Side-chain choices in a minibinder for a bacterial DUF86 domain-containing protein

The binder covers a mostly helical surface of a bacterial DUF86 domain-containing protein, where nonpolar side chains lie among charged and polar ones. It is an 80-residue minibinder that meets this surface with two helices. All structures and binding effects here are model predictions, so experiments might show something different.

Target sequence: MDNVKNDAYYIKRLKQDLEFVVTHMKNVDIEELNANEVLLDSMLFRMIQISENAKKLSDEYKLHRGNVPWNAIYGLRNRIVHDYGNVDLNVVFETLKPDIPELLEII

Starting binder: SMTREERLEEEVMELFVEIFTMLYIQTEASAGDPERRERVLAIYYIFKEVFEAFIAGSLSDEELIRRLKAFLRMLEEEAQ

Here is the predicted structure of the unmutated complex.
């Protein structure tokens, strides 16, 4: 399989997920996130998708994007899988609210 | 030229996106109707078993697709 052919597809999916998070977290503080279980789980799902889709990008694409923290993005799924049901809400909120918009700007 | 495994993974992800979108919409639409809100949340609690299984990797993509399609149908019926 030539992963370069698939980069456009996965980048589109990545940007859609990042934009979804930015939009739905725009007016949400940490207390609202804690109280809205569906929103929180939806955001955790998007973080998993972002992590998995980033792993599928070609090495060539990533070589040209050295300023993107690829290893940190790959770690998003492991944080969620390891601690689902006991997720550190502060870490999740800091990922969703400031970190995701910054990633959208540079990806 | 996606493989069969990649197509199944894509379908699983698209179903989850659609279900979470519907859950969000139904939850917001039910804000003034406590009985409807309770029904939507009951459906959500059933869905959480499938979501937890997805996170744990304990179900095949085919089984996930079957269960997710059934949940989407349940949500669509509630919206009627």
């Amino acid at each position: 399989m030539d992963n370069v052919k698939n980069d456009a597809y996965y980048i589109k999916r990545l940007k859609q997920d990042l934009e979804f998070v930015v939009t739905h977290m725009k007016n949400v503080d940490i207390e609202e996130l804690n109280a809205n279980e569906v929103l929180l789980d939806s955001m955790l799902f998007r973080m998993i998708q972002i992590s998995e889709n980033a792993k599928k990008l070609s090495d060539e694409y990533k070589l040209h994007r050295g300023n993107v923290p690829w290893n940190a993005i790959y770690g998003l799924r492991n944080r969620i899988v390891h601690d689902y049901g006991n997720v550190d809400l502060n870490v999740v909120f800091e990922t969703l609210k400031p970190d995701i918009p910054e990633l959208l700007e540079i990806i | 030229s996606m493989t069969r495994e990649e197509r199944l993974e894509e379908e699983v992800m698209e179903l989850f996106v659609e279900i979470f979108t519907m859950l969000y919409i139904q939850t917001e639409a039910s804000a003034g109707d406590p009985e409807r809100r309770e029904r939507v949340l009951a459906i959500y609690y059933i869905f959480k078993e499938v979501f937890e299984a997805f996170i744990a990797g304990s179900l095949s993509d085919e089984e996930l697709i079957r269960r997710l399609k059934a949940f989407l149908r349940m949500l669509e019926e509630e919206a009627q």

Each variant is made from the best design so far, the incumbent, and compared with it. Replacements are always in the binder.

What does E9R, a charge reversal in helix 1, do to binding?

Prediction: Computed binding goes up, and this variant becomes the incumbent. The glutamate only grazes target K56, while the arginine sits near target R77, a like charge, which does not explain the gain. The benefit may lie elsewhere, as binder T21 gains a hydrogen bond to target R46 and binder Y24 settles against target L39.

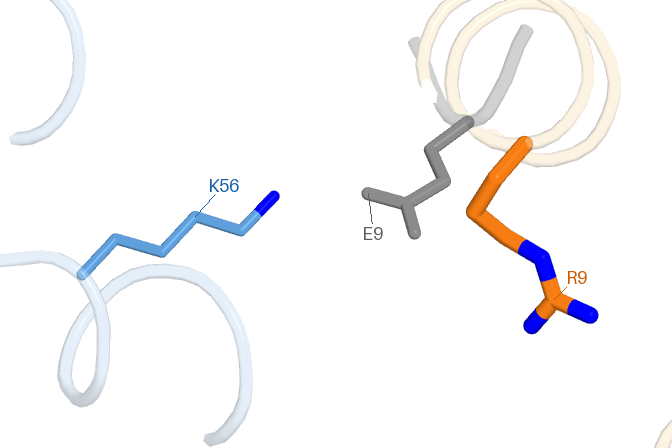
E9R beside target K56, with the old side chain in gray, the new one in orange and the target in blue. These views use one predicted model apiece and draw its polar contacts as dashes; a bond that most other predictions lack is treated as absent in the text.

How does Y44S in helix 2 fare?

Prediction: Predicted affinity falls sharply. The tyrosine rests on target E37 and V38 and hydrogen bonds to D41. With serine, the model cannot place the binder reliably, so the new contacts are unknown.

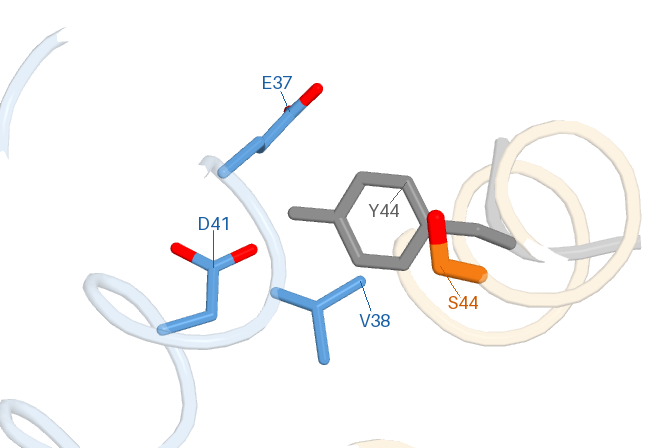
Y44S with target E37, V38 and D41.

What follows from F20L in helix 1?

Prediction: The replacement is predicted to be harmful. Phenylalanine lies against target D41, S42 and F45, whereas leucine misses S42, perhaps because it fills less of the space. Contacts from binder E10 to target R13 and from binder V17 to target R46 also disappear.

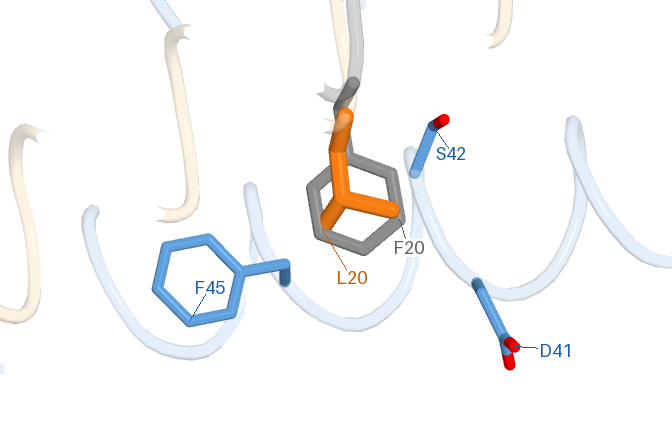
F20L with target D41, S42 and F45.

Does E10D, a shorter acid in helix 1, change binding?

Prediction: Predicted affinity holds about level, and the incumbent keeps E10. Either acid hydrogen bonds to target Y9 and forms a salt bridge with target R13, suggesting that both lengths fit. Binder R9 gains a salt bridge to target E52, while binder T21 loses its bond to target R46.

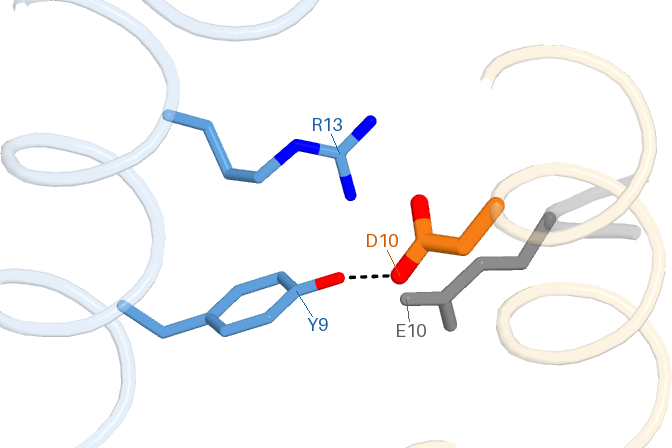
E10D with target Y9 and R13.

What happens when F20Y adds a hydroxyl to the helix 1 ring?

Prediction: Computed binding goes down steeply. Tyrosine touches target D41, S42 and F45 just as phenylalanine does, so the contacts do not explain the loss. One possibility is that the hydroxyl is shielded from water without finding a hydrogen-bond partner.

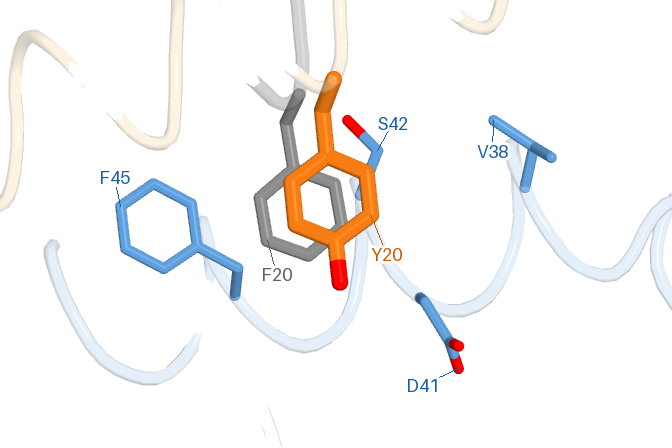
F20Y with target V38, D41, S42 and F45.

And F16Y, one turn earlier in the same helix?

Prediction: Predicted affinity decreases. Both rings lean on target F45, but binder V17 loses contact with target R46. The hydroxyl may disturb how the helix sits, though the evidence is thin.

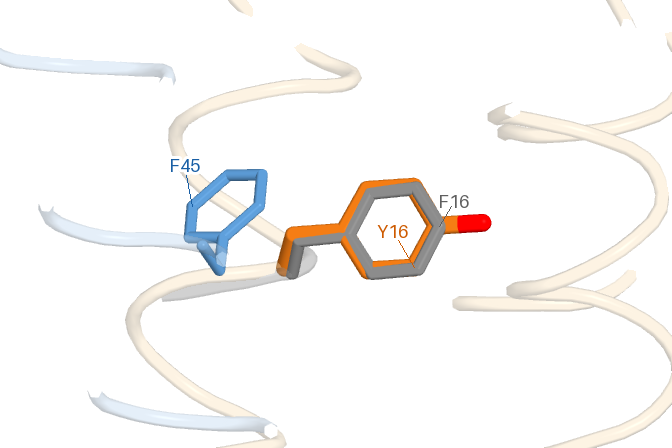
F16Y with target F45.

How does the smaller ring of F20H compare?

Prediction: Histidine is predicted to be very harmful. It retains the phenylalanine's contacts with target D41, S42 and F45, so no missing partner accounts for the result. Its polarity plausibly suits this spot poorly.

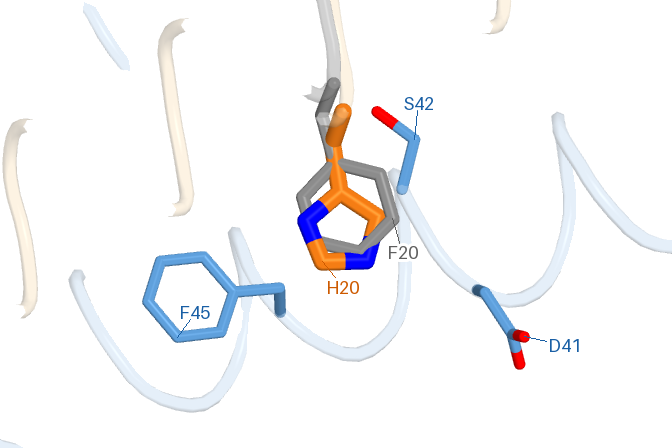
F20H with target D41, S42 and F45.

What is the effect of F51N in helix 2?

Prediction: There is a large decrease in predicted affinity. Phenylalanine spans target D41, F45 and Y84, but asparagine reaches only F45. Binder K48 and E52 also lose hold of target Y84, suggesting that a large ring supports the neighboring contacts too.

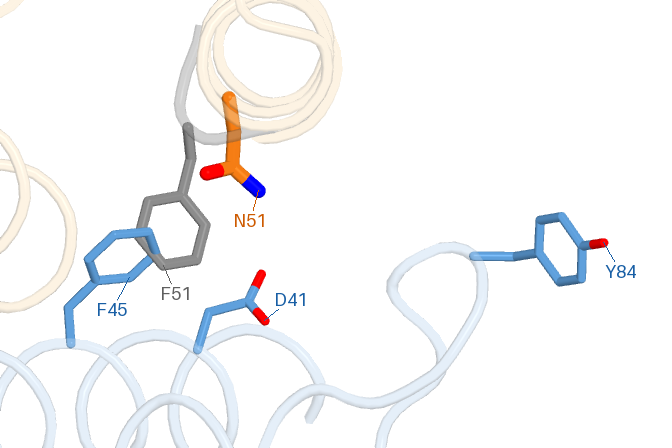
F51N with target D41, F45 and Y84.

Where does Y44N leave the design?

Prediction: Computed binding goes far down. Asparagine merely brushes target V38, giving up the tyrosine's packing on E37 and V38 and its hydrogen bond to D41. Binder Y45 also parts from target E37. A short polar side chain apparently lacks the reach needed here.

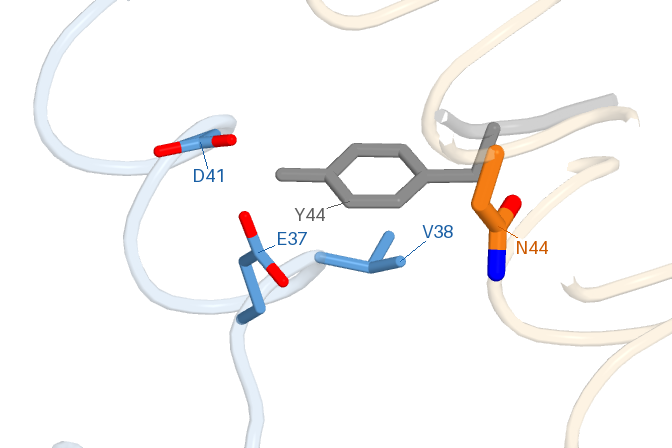
Y44N with target E37, V38 and D41.

What does I55F do near the end of helix 2?

Prediction: Predicted affinity falls. Isoleucine nestles against target V81 and Y84. Phenylalanine keeps Y84, trades V81 for target I48 and adds a backbone hydrogen bond with target R77. Binder T21 and Y24 lose their contacts with target R46 and L39, so the ring may shift the binder.

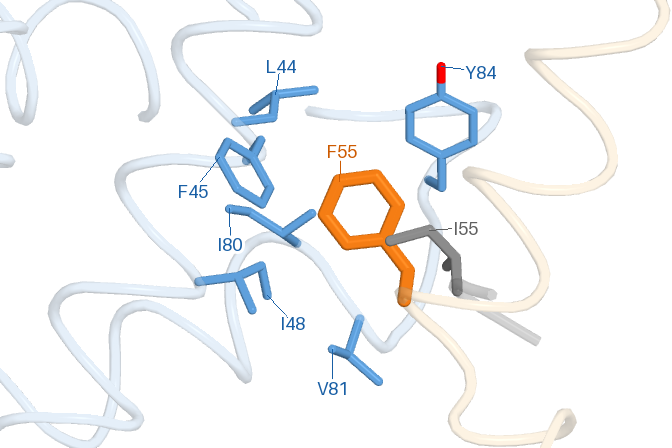
I55F with target residues including I48, V81 and Y84.

How does binding respond to E28S in helix 1?

Prediction: The replacement is predicted to be harmless, but brings no clear gain and is not kept. Neither side chain touches the target steadily. Changes elsewhere may cancel out: for example, binder F54 meets target I48 while binder Y24 leaves target H24.

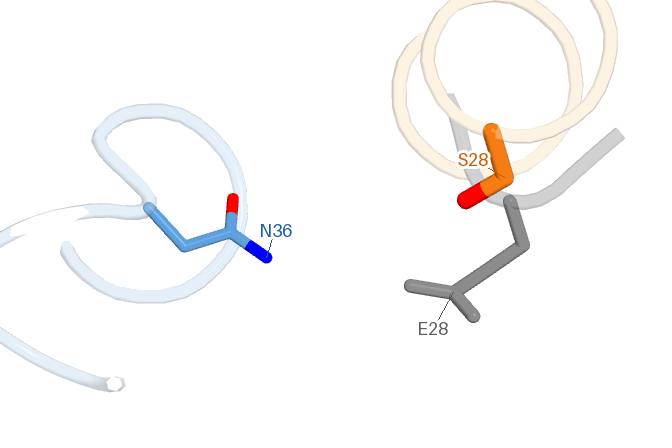
E28S with target N36.

What comes of placing an acid in helix 2 with F51D?

Prediction: Computed binding goes down. Of the ring's partners, aspartate loses target D41 and only skims F45 and Y84, and binder E10 lets go of target Y9 and R13. Lost packing is again a likely cause, though the contacts do not explain why aspartate costs less than asparagine.

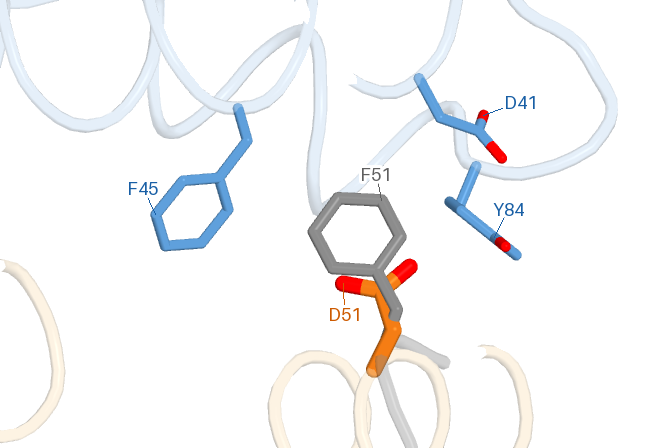
F51D with target D41, F45 and Y84.

Does V17H in helix 1 make a difference?

Prediction: Predicted affinity is about unchanged, so the incumbent stays. Valine touches target F45 and R46, while histidine touches target F20 and R46 and hydrogen bonds to the latter. Binder T21 loses its own bond to that arginine, so the exchange may be roughly even.

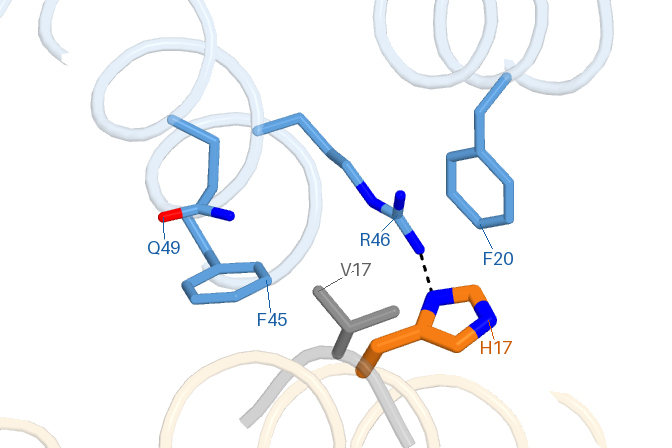
V17H with target F20, F45, R46 and Q49.

How does the branched side chain of F20V perform?

Prediction: Predicted affinity decreases greatly. Valine keeps target S42 and F45 but loses D41, and binder V17 separates from target R46. Together with leucine, tyrosine and histidine, this suggests that binder position 20 needs both bulk and a nonpolar surface.

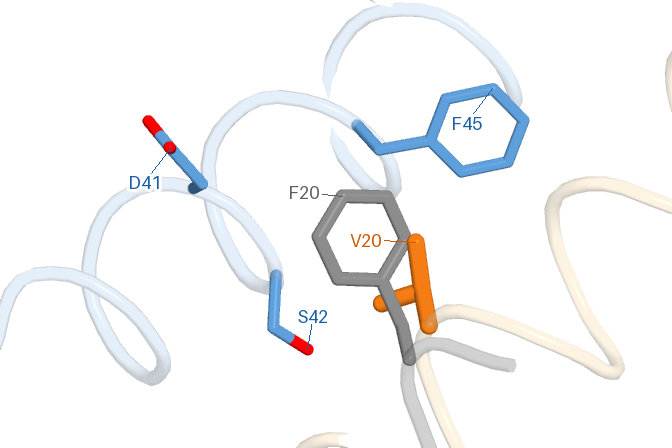
F20V with target D41, S42 and F45.

What if I55K puts a positive charge near the end of helix 2?

Prediction: Lysine is predicted to be harmful. It exchanges target V81 and Y84 for I48 and a backbone hydrogen bond with R77, and binder K48 loses its bond to target Y84. Both replacements of I55 give up target V81, which hints that this nonpolar contact matters.

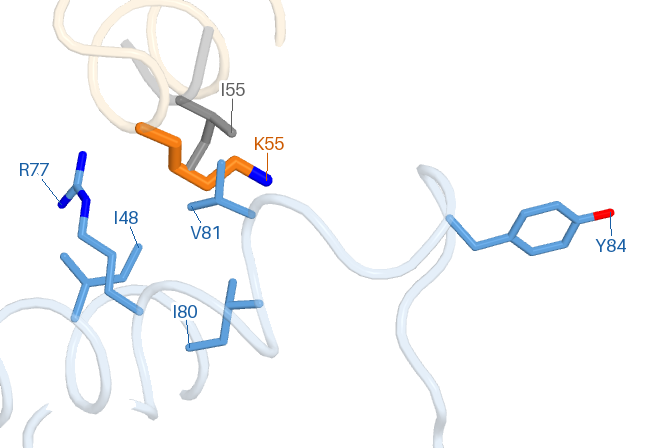
I55K with target I48, R77, I80, V81 and Y84.

What does an amide do in helix 1, in V17Q?

Prediction: Predicted affinity rises, and V17Q joins E9R in the incumbent. Glutamine preserves valine's packing against target F45 and R46 and adds a hydrogen bond to target Q49. Unlike histidine, it gains a polar partner without leaving F45, which may be its advantage. Binder R9 also pairs with target E52, and binder F54 reaches target I48.

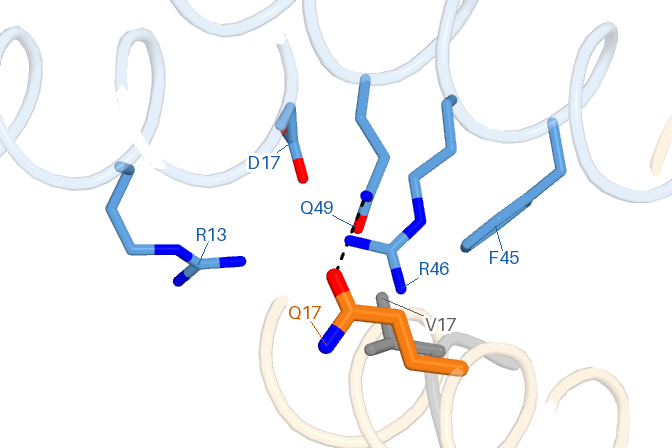
V17Q with target R13, D17, F45, R46 and Q49.

How does F51W in helix 2 compare with this incumbent?

Prediction: Tryptophan is predicted to be helpful and is carried forward. It keeps target D41, F45 and Y84, extends to L44 and I48, and hydrogen bonds with D41 and Y84. Its broader surface and ring NH probably outweigh the loss of the bond between binder K48 and target Y84.

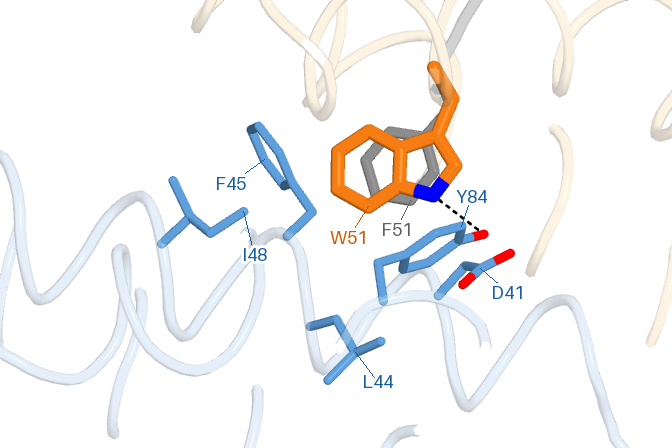
F51W with target D41, L44, F45, I48 and Y84.

What results from Y24V in helix 1?

Prediction: Predicted affinity increases, making this variant the incumbent. Tyrosine lies on target H24 and L39 and hydrogen bonds to H24. Valine cannot make that bond, but retains the packing and adds target F20. Binder E28 now bonds to target H24 instead of N36, and binder T21 meets target F20, although binder T27 leaves target V38. The smaller side chain may let the helix fit more closely.

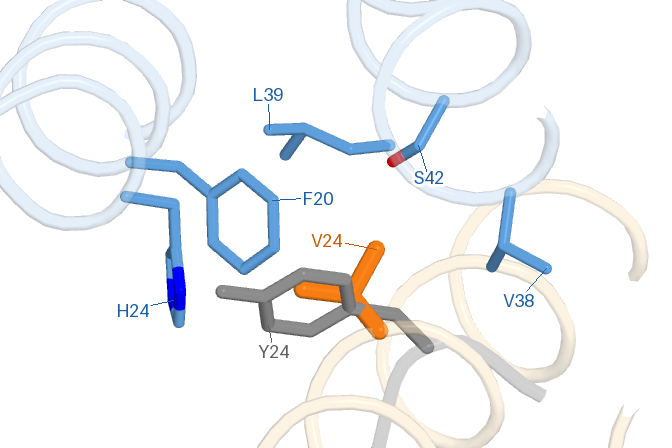
Y24V with target F20, H24, V38, L39 and S42.

The best design overall is E9R/V17Q/Y24V/F51W. Its predicted affinity is far above that of the starting binder, and its interface is modelled with confidence.

Final binder: SMTREERLREEVMELFQEIFTMLVIQTEASAGDPERRERVLAIYYIFKEVWEAFIAGSLSDEELIRRLKAFLRMLEEEAQ

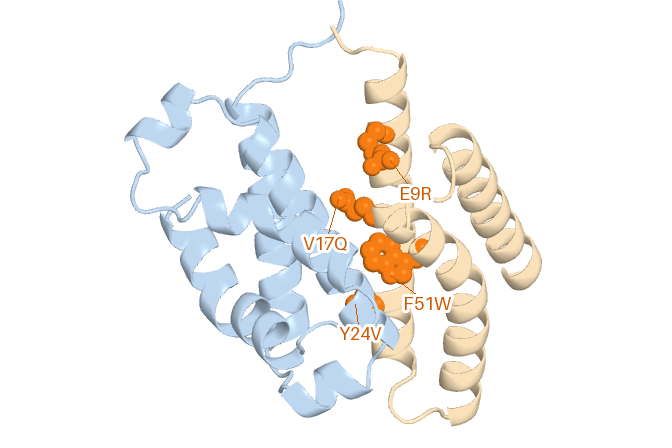
The final complex, with the target in pale blue, the binder in pale orange and the side chains of E9R/V17Q/Y24V/F51W as orange spheres.

The predictions favor a binder that surrounds target F45, here with M13, F16, Q17, F20 and W51, and offers target D41 polar partners, here Y44, K48 and W51. On binder helix 1, they favor phenylalanine at 16 and 20, glutamine at 17 to reach target Q49, and a compact valine at 24. Arginine is preferred to glutamate at 9 for unclear reasons, while either acid serves at 10. On helix 2, they favor tyrosine at 44, a large aromatic at 51 with tryptophan the best tested, and isoleucine at 55 against target V81 and Y84.

The choices predicted to weaken binding are added ring hydroxyls at binder positions 16 and 20, smaller or more polar residues at 20, short polar side chains at 44 and 51, and phenylalanine or lysine at 55.